A glutamate on a helix of the RidA family protein from Listeria booriae offers a negative charge right beside a patch of hydrophobic side chains. This is the site a nanobody (VHH) has to fit. The structures and the effects on binding described here are a model's predictions, presumably reasonable but not measured.

Target sequence: MKKSRNPKNIHPPLANYVHQIEINNPMKVLILSGQIGMNQEQVIPNDSVEQWEIALANIKANIEAANLEVADITKMTFYVVEPIESSIRGSILDNFFAGHKPCMTYLQIKALANPALKVEIDVEIYK

Starting nanobody: DVQLQASGGGSVQAGGSLRLSCVASQNIPPNIVLGWYRQVPGSQRERVALINDRGTVYAGSVEGRFTISRDNAKNSIYLQMNNLKPEDSAVYYCRAVLSPAYWGQGTQVTVSS

This is the structural model for those sequences.
Amino acid sequence: MKKSRNPKNIHPPLANYVHQIEINNPMKVLILSGQIGMNQEQVIPNDSVEQWEIALANIKANIEAANLEVADITKMTFYVVEPIESSIRGSILDNFFAGHKPCMTYLQIKALANPALKVEIDVEIYK
Amino acid sequence: DVQLQASGGGSVQAGGSLRLSCVASQNIPPNIVLGWYRQVPGSQRERVALINDRGTVYAGSVEGRFTISRDNAKNSIYLQMNNLKPEDSAVYYCRAVLSPAYWGQGTQVTVSS
């Protein structure tokens, strides 16, 4: 059982996320390694938007392999070297989540392990 | 899947203008990010311009010369290219962000000096 909540005595969420998700007796937990913008042929596109598309597609593929779906995502953490313009990023995430609002943490960082990488994303699911 | 077909390419002298069109195979919600990309043989594709319902973003190399626009009633986006330079010569592609990676054939733009 999951319960989303935004306590009224703190600031409202600044984007399409929730402050918390309370989980009671999860039947399944899925933890992903950080997902990157690398395709099956091990190509990393120069374009940051293309890297986001691939990373999100890789997340979806991992989740579906566990018989889960994007709407089951509980927490997503973003490590971003080269930011995308905020309205574009918002549209990409809104389309990916299709109305689902997980918990989110977004960090701009100096570098990732491979210098060609511009984004890496962690995902946790408690269902 | 949304499939997009780009057209309007051609040959033009430096300083000239072209207008590219891109028509989607089905209705695209206004908040979907659409864009133009280009590719020179032997190089990776380069993002030229993006548009959603809140704004536009341009590559630095085309800012001030190119304008992306969208007509939701026609499921189309356009790229107005002004003051064209030989380095703008490429195959131009359009696509929706988060669609499966399907680039189609694109449309050739050739700018001669």
């Amino acid at each position: 059982m999951k319960k989303s909540r935004n306590p009224k005595n703190i600031h409202p969420p600044l984007a399409n996320y929730v402050h918390q998700i309370e989980i009671n007796n999860p039947m399944k937990v899925l933890i992903l390694s950080g997902q990157i913008g690398m395709n099956q042929e091990q190509v990393i596109p120069n374009d940051s938007v293309e890297q986001w598309e691939i990373a999100l597609a890789n997340i979806k593929a991992n989740i579906e392999a566990a018989n889960l779906e994007v709407a089951d995502i509980t927490k997503m953490t973003f490590y971003v070297v080269e930011p995308i313009e905020s309205s574009i990023r918002g549209s990409i995430l809104d389309n990916f989540f299709a109305g689902h609002k997980p918990c989110m943490t977004y960090l701009q960082i100096k570098a990732l392990a491979n210098p060609a990488l511009k984004v890496e994303i962690d995902v946790e699911i408690y269902k | 899947d949304v499939q997009l077909q780009a057209s309007g390419g051609g040959s033009v002298q430096a300083g000239g203008s072209l207008r590219l069109s891109c028509v989607a195979s089905q209705n695209i919600p206004p908040n979907i990010v659409l864009g133009w990309y280009r590719q020179v043989p032997g190089s990776q594709r380069e993002r030229v311009a993006l548009i959603n319902d809140r704004g536009t973003v341009y590559a630095g190399s085309v800012e001030g010369r190119f304008t992306i626009s969208r007509d939701n009633a026609k499921n189309s986006i356009y790229l107005q290219m002004n003051n064209l330079k030989p380095e703008d010569s490429a195959v131009y592609y359009c696509r929706a962000v988060l669609s499966p990676a399907y680039w189609g054939q694109g449309t050739q733009v050739t700018v001669s000096s």

Numbering runs sequentially along each chain, not by an antibody scheme. The glutamate is target E53. At the start, the binder's CDR3 loop meets it with R95 and lays V97 and L98 on the neighbouring patch, made of target V49, I92 and F96. CDR1 and CDR2 cover a helix bearing target S87, I88 and S91, while the framework meets target N46, D47 and E50. Every swap is in the binder, and each mutant is compared with the parent, the best design up to that point.

## Mutant 1

Problem: How does N31L/N52Q/R95H/L98A, spanning all three CDRs, fare?

Solution: It ranks far worse, and the model cannot place it reliably. In the parent, N31 and N52 hydrogen-bond to target S91, R95 forms a salt bridge with target E53, and L98 lies against target I92 and F96. Histidine is mostly uncharged and alanine has little hydrophobic surface, but no single swap can be blamed.

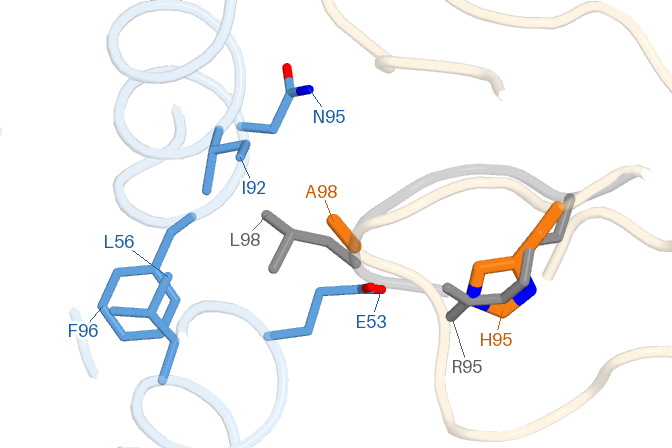
L98A and R95H, laid onto the parent's pose near target E53, I92 and F96, with old side chains gray, new ones orange and target residues blue. In every panel, a dashed line is a polar contact in that particular model; some don't hold up in repeat predictions, and the text doesn't count them.

## Mutant 2

Problem: What does T56R, a positive charge in CDR2, do?

Solution: Predicted affinity is about the same, so the parent stays. Neither threonine nor arginine keeps up a contact with the target, which probably leaves the charge without a partner.

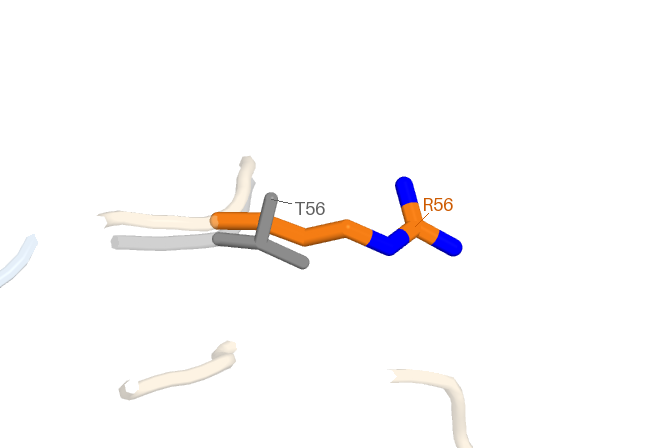
T56R, with no target residue close enough to draw.

## Mutant 3

Problem: What follows from L50F/V97E, in CDR2 and CDR3?

Solution: The mutant underperforms badly in silico, and its binding mode is uncertain. L50 originally rests on target I88, and V97 sits among target V49, E53 and I92. Phenylalanine may crowd the first spot, while glutamate would bring a like charge to target E53 in otherwise greasy surroundings.

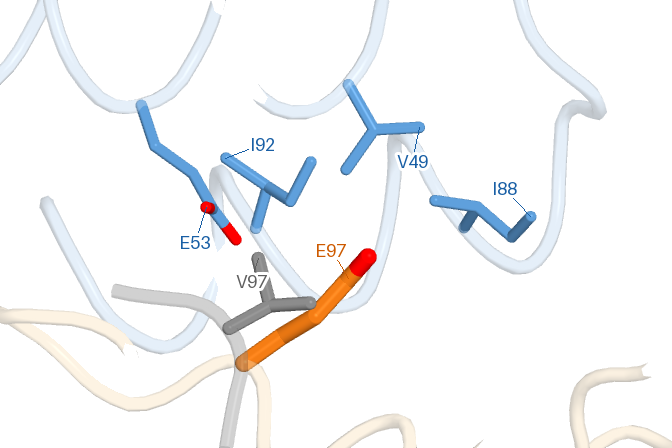
V97E beside target V49, E53, I88 and I92.

## Mutant 4

Problem: How does I32F/L98D, in CDR1 and CDR3, compare with the parent?

Solution: It ranks worse. F32 only grazes target N95, where I32 rests against it. D98 hydrogen-bonds to that asparagine but gives up leucine's contacts with target E53, I92 and F96. Gains elsewhere, including a salt bridge from R54 to target D94, apparently do not make up the loss.

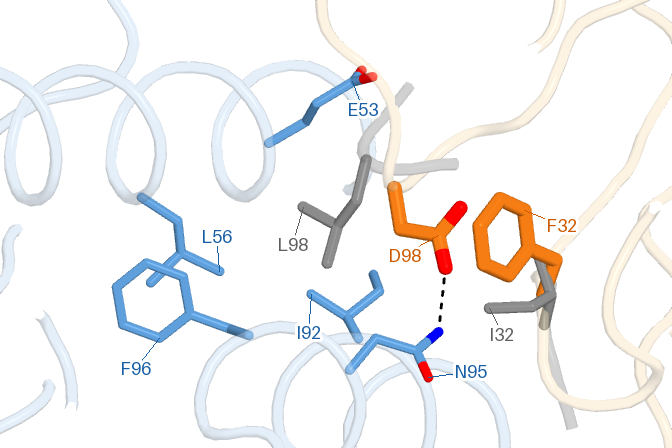
L98D and I32F near target E53, I92, N95 and F96.

## Mutant 5

Problem: What comes of the conservative pair N31Q/L98I, in CDR1 and CDR3?

Solution: Predicted affinity is lower. Q31 loses the backbone hydrogen bond to target S91, and N52 loses its bond to the backbone of target S87. I98 keeps its backbone bond to target E53 but no longer nestles against target I92, N95 and F96. Isoleucine branches closer to the backbone than leucine, which may spoil the fit.

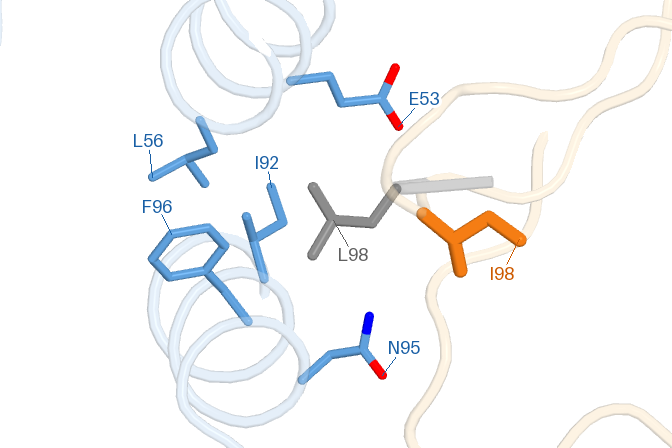
L98I near target E53, I92, N95 and F96.

## Mutant 6

Problem: Where does V33Q/S99H, in CDR1 and CDR3, rank?

Solution: Far worse, with no dependable model of the complex. In the parent, V33 leans on target I88 and S99 just brushes target E53. A longer, polar glutamine seems a poor partner for isoleucine, though the histidine may share the blame.

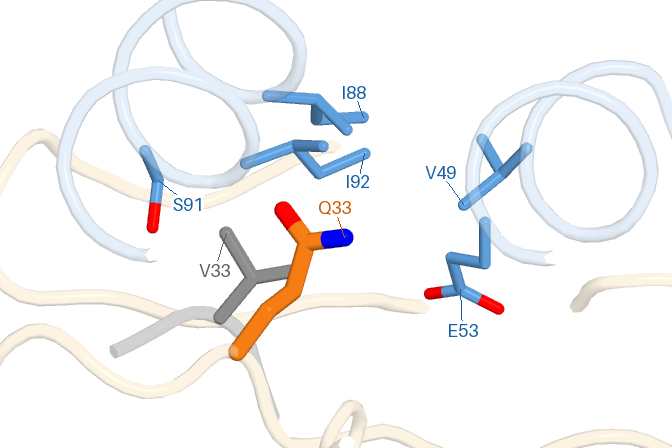
V33Q near target V49, I88, S91 and I92.

## Mutant 7

Problem: What happens when Y58S removes an aromatic ring from CDR2?

Solution: The mutant outperforms the parent in silico and replaces it. The contacts do not explain why: neither residue engages the target consistently, and N31 even loses its backbone bond to target S91.

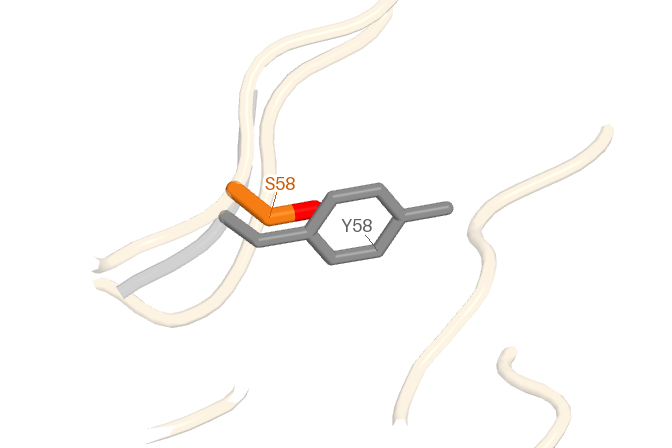
Y58S, with no target residue near enough to show.

## Mutant 8

Problem: How does I32K/L50V/R54L/R95Q, across the three CDRs, fare?

Solution: Predicted affinity is far lower, and the model finds no convincing placement. Leucine cannot reproduce the side-chain hydrogen bond of R54 to target S91, nor glutamine the salt bridge of R95 to target E53. Valine has less reach toward target I88, and lysine replaces an isoleucine that only skims target N95. Their separate costs are unknown.

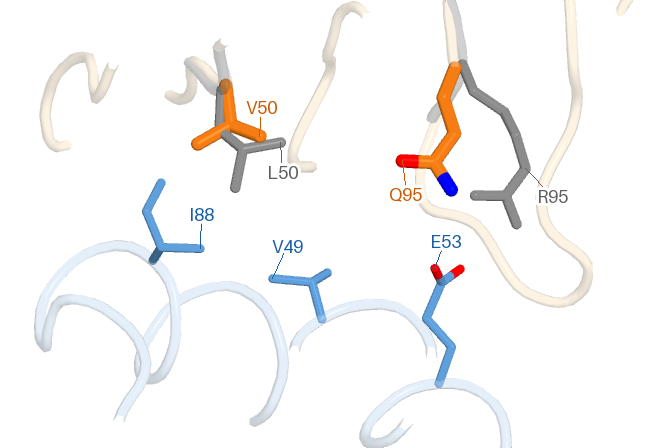
L50V and R95Q, laid onto the parent's pose near target V49, E53 and I88.

## Mutant 9

Problem: What is the effect of P29D/V97I, in CDR1 and CDR3?

Solution: It ranks better and becomes the parent. I97 meets the same target residues as valine, V49, E53 and I92, and its extra carbon may fill the space more fully. Framework Y37 also gains contacts with target D47 and E50. Position 29 stays clear of the target, but an indirect contribution cannot be excluded.

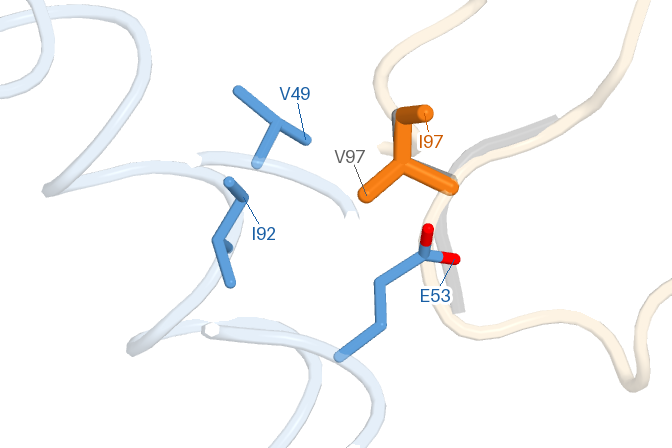
V97I against target V49, E53 and I92.

## Mutant 10

Problem: What does the same valine-to-isoleucine swap do in CDR1, as V33I?

Solution: Here predicted affinity is lower. I33 reaches target S91 and I92 as well as I88, and R54 gains a salt bridge to target D94. However, I97 loses target I92, N52 loses a hydrogen bond to target S87, and W103 leaves target E50. The added bulk seems to displace its neighbours.

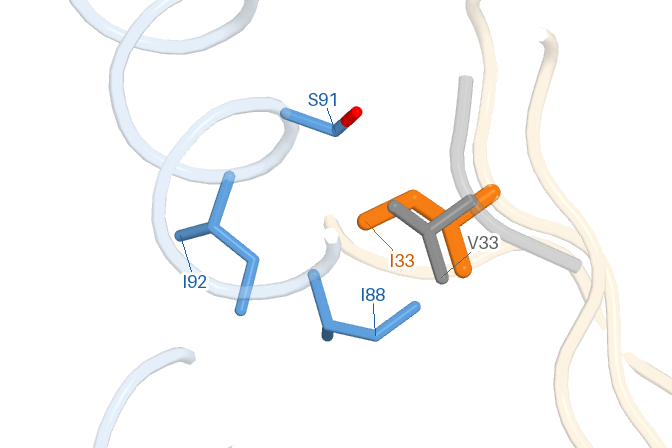
V33I against target I88, S91 and I92.

## Mutant 11

Problem: How do the two lysines of N52K/S99K, in CDR2 and CDR3, perform?

Solution: They underperform by a wide margin in silico. N52 hydrogen-bonds to target S91 and to both the backbone and side chain of target S87. K52 still meets target I88 and S91 but drops the S87 bonds, a plausible cause. K99, like serine, hardly reaches target E53 and forms no salt bridge.

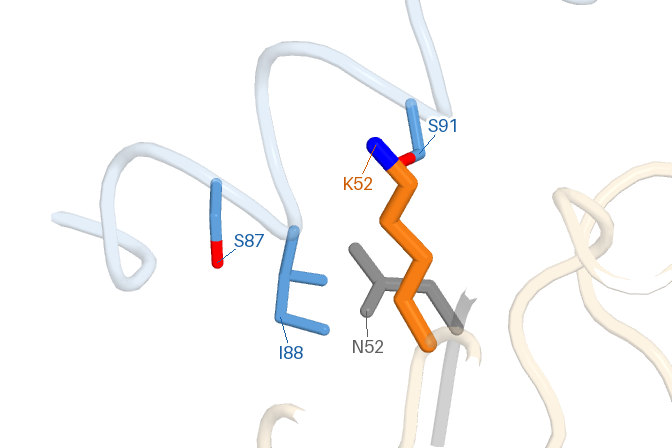
N52K beside target S87, I88 and S91.

## Mutant 12

Problem: What do the small CDR3 swaps S99T/A101G change?

Solution: The mutant ranks about level with the parent and is not kept. With its extra methyl group, T99 settles against target L56, A57 and F96, while G101 comes just within reach of target E53. Framework R47 loses a hydrogen bond to target S48, perhaps offsetting the gain.

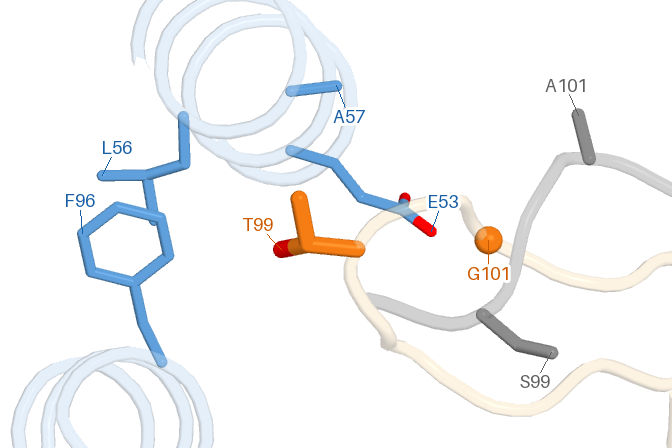
S99T and A101G near target E53, L56, A57 and F96, with the parent laid onto the new pose.

## Mutant 13

Problem: How does R54K/V57Y, within CDR2, compare?

Solution: Predicted affinity is essentially unchanged, and the parent stays. K54 gives up arginine's hydrogen bond to target S91. Y57 keeps valine's contact with target E85, adds target I88 and hydrogen-bonds to target S87. The loss and gain may cancel.

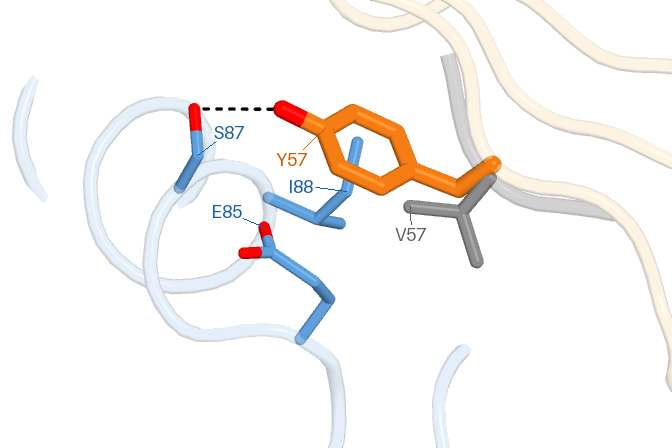
V57Y near target E85, S87 and I88.

## Mutant 14

Problem: What results from N52F/S99D, in CDR2 and CDR3?

Solution: It ranks far worse, and how it would sit on the target is unclear. Phenylalanine cannot make asparagine's side-chain hydrogen bonds to target S87 and S91, and aspartate would put a negative charge near target E53. Either could be responsible.

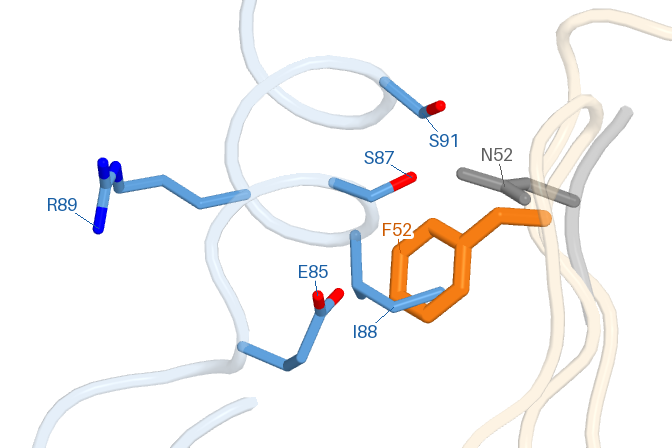
N52F, laid onto the parent's pose near target S87, I88 and S91.

## Mutant 15

Problem: What does G55E, giving a CDR2 glycine an acidic side chain, do?

Solution: It ties with the parent in silico and is set aside. Glycine makes no lasting contact, whereas E55 rests on target S87 but approaches the like charge of target E85. The new contact may just balance the repulsion.

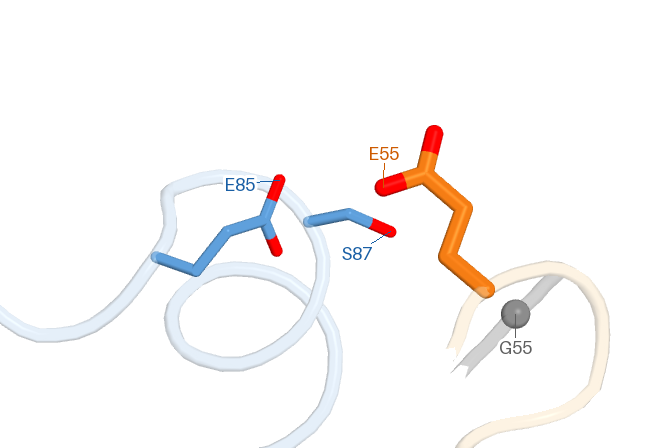
G55E near target E85 and S87.

## Mutant 16

Problem: What happens when the swaps of mutants 12 and 15 join a CDR3 tyrosine in G55E/R95Y/S99T/A101G?

Solution: Predicted affinity is higher, and this mutant becomes the parent. Y95 replaces the salt bridge to target E53 with a hydrogen bond, and the backbone of G101 takes over from that of L98 in bonding to the same glutamate. T99 lies against target L56, A57, K60 and F96, with a backbone bond to K60. E55, still near target E85, now hydrogen-bonds to target S87.

Since the other swaps make no difference earlier, R95Y may be what lets CDR3 settle differently. It is never tested alone, so the credit belongs to the combination.

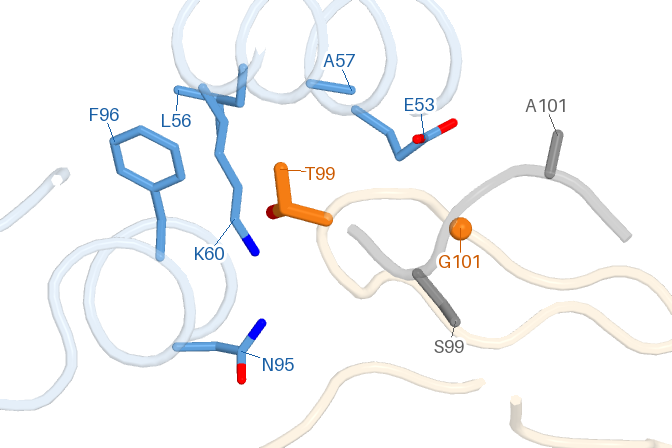
S99T and A101G near target E53, L56, A57, K60 and F96, with the previous parent laid onto the new pose.

## Mutant 17

Problem: How does N31R/L50Y, enlarging residues in CDR1 and CDR2, fare?

Solution: It underperforms heavily in silico. R31 keeps only the backbone bond to target S91, losing asparagine's side-chain contacts. Y50 retains target V49 and I88 and adds a hydrogen bond to target E85. Although L98 regains contacts, I32, R54 and T99 lose theirs with target N95, S91 and L56 respectively, suggesting that the extra bulk shifts the binder.

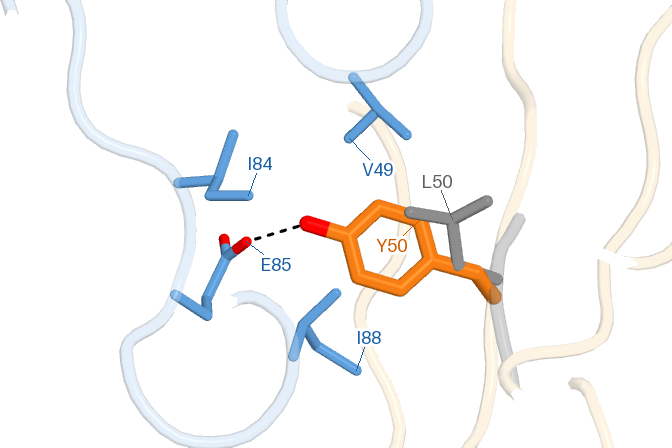
L50Y near target V49, E85 and I88.

## Mutant 18

Problem: Where does S58Y/Y95R/L98E/T99S, three reversions plus an acid in CDR3, rank?

Solution: It ranks worse. R95 restores the salt bridge to target E53, and E98 bonds to that residue through its backbone, where leucine only brushes it. S99, however, surrenders threonine's contacts with target L56, A57, K60 and F96, and R54 and E55 each lose a hydrogen bond. Y58 remains out of contact. Losing the threonine may matter, as may the added acid, but neither is isolated.

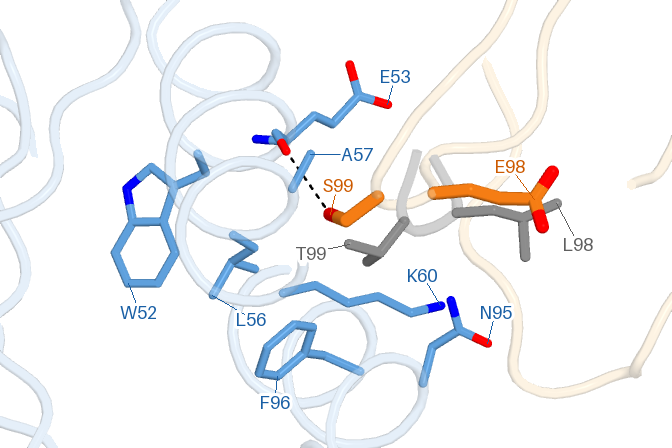
T99S and L98E near target E53, L56, A57, K60 and F96.

## Mutant 19

Problem: What does N52Y do alone in CDR2?

Solution: Predicted affinity is far lower. Y52 spreads over target S87, I88 and S91 and hydrogen-bonds to S87, but loses asparagine's bonds to the S87 backbone and to S91. Its neighbours R54 and E55 lose their hydrogen bonds too. This polar network seems to need a compact amide, consistent with the poor showing of every mutant carrying glutamine, lysine or phenylalanine here.

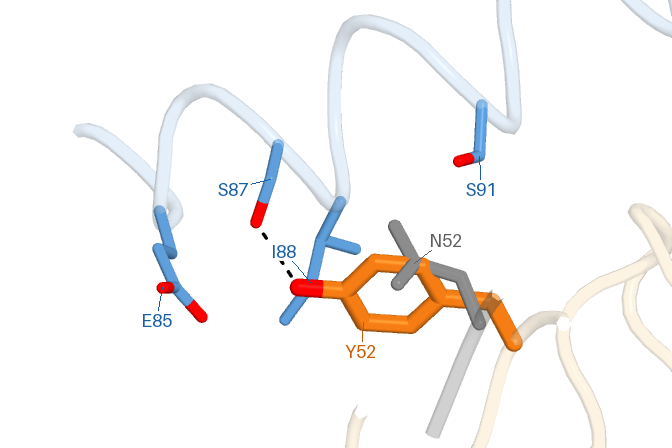
N52Y near target E85, S87, I88 and S91.

## What the target wants

The best design is mutant 16, carrying P29D/G55E/Y58S/R95Y/V97I/S99T/A101G. It ranks far better than the start, and its predicted interface is confident.

Final nanobody: DVQLQASGGGSVQAGGSLRLSCVASQNIDPNIVLGWYRQVPGSQRERVALINDRETVSAGSVEGRFTISRDNAKNSIYLQMNNLKPEDSAVYYCYAILTPGYWGQGTQVTVSS

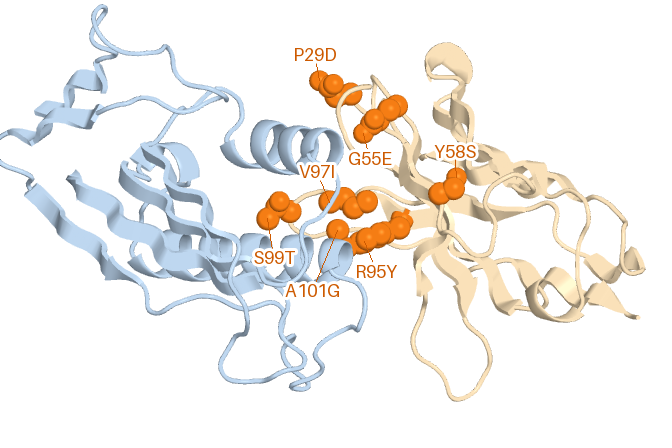
The final complex, with the target pale blue, the binder pale orange and side chains that differ from the start as orange spheres.

The predictions favor compact polar residues facing target S87 and S91, above all the binder's N52, supported by N31 and R54. Against target I88 they favor modest aliphatic side chains, V33 and L50. In CDR3, the preferred combination has I97 against target V49 and I92, T99 against target L56, A57, K60 and F96, and hydrogen bonds from Y95 and the G101 backbone to target E53, so a salt bridge there appears dispensable. Framework Y37, Q44, R45, R47 and W103 complete the interface along the target's stretch from P45 to E50, though no mutant tests them. Serine is preferred to tyrosine at binder position 58, for reasons the contacts do not reveal.

The clearest things to avoid, on these predictions, are replacing N52 and enlarging V33. Replacing L50 or L98, or putting acids in CDR3 near target E53, also accompanies lower predicted affinity, though always alongside other swaps. A new contact is worth little here if it costs the neighbouring residues theirs.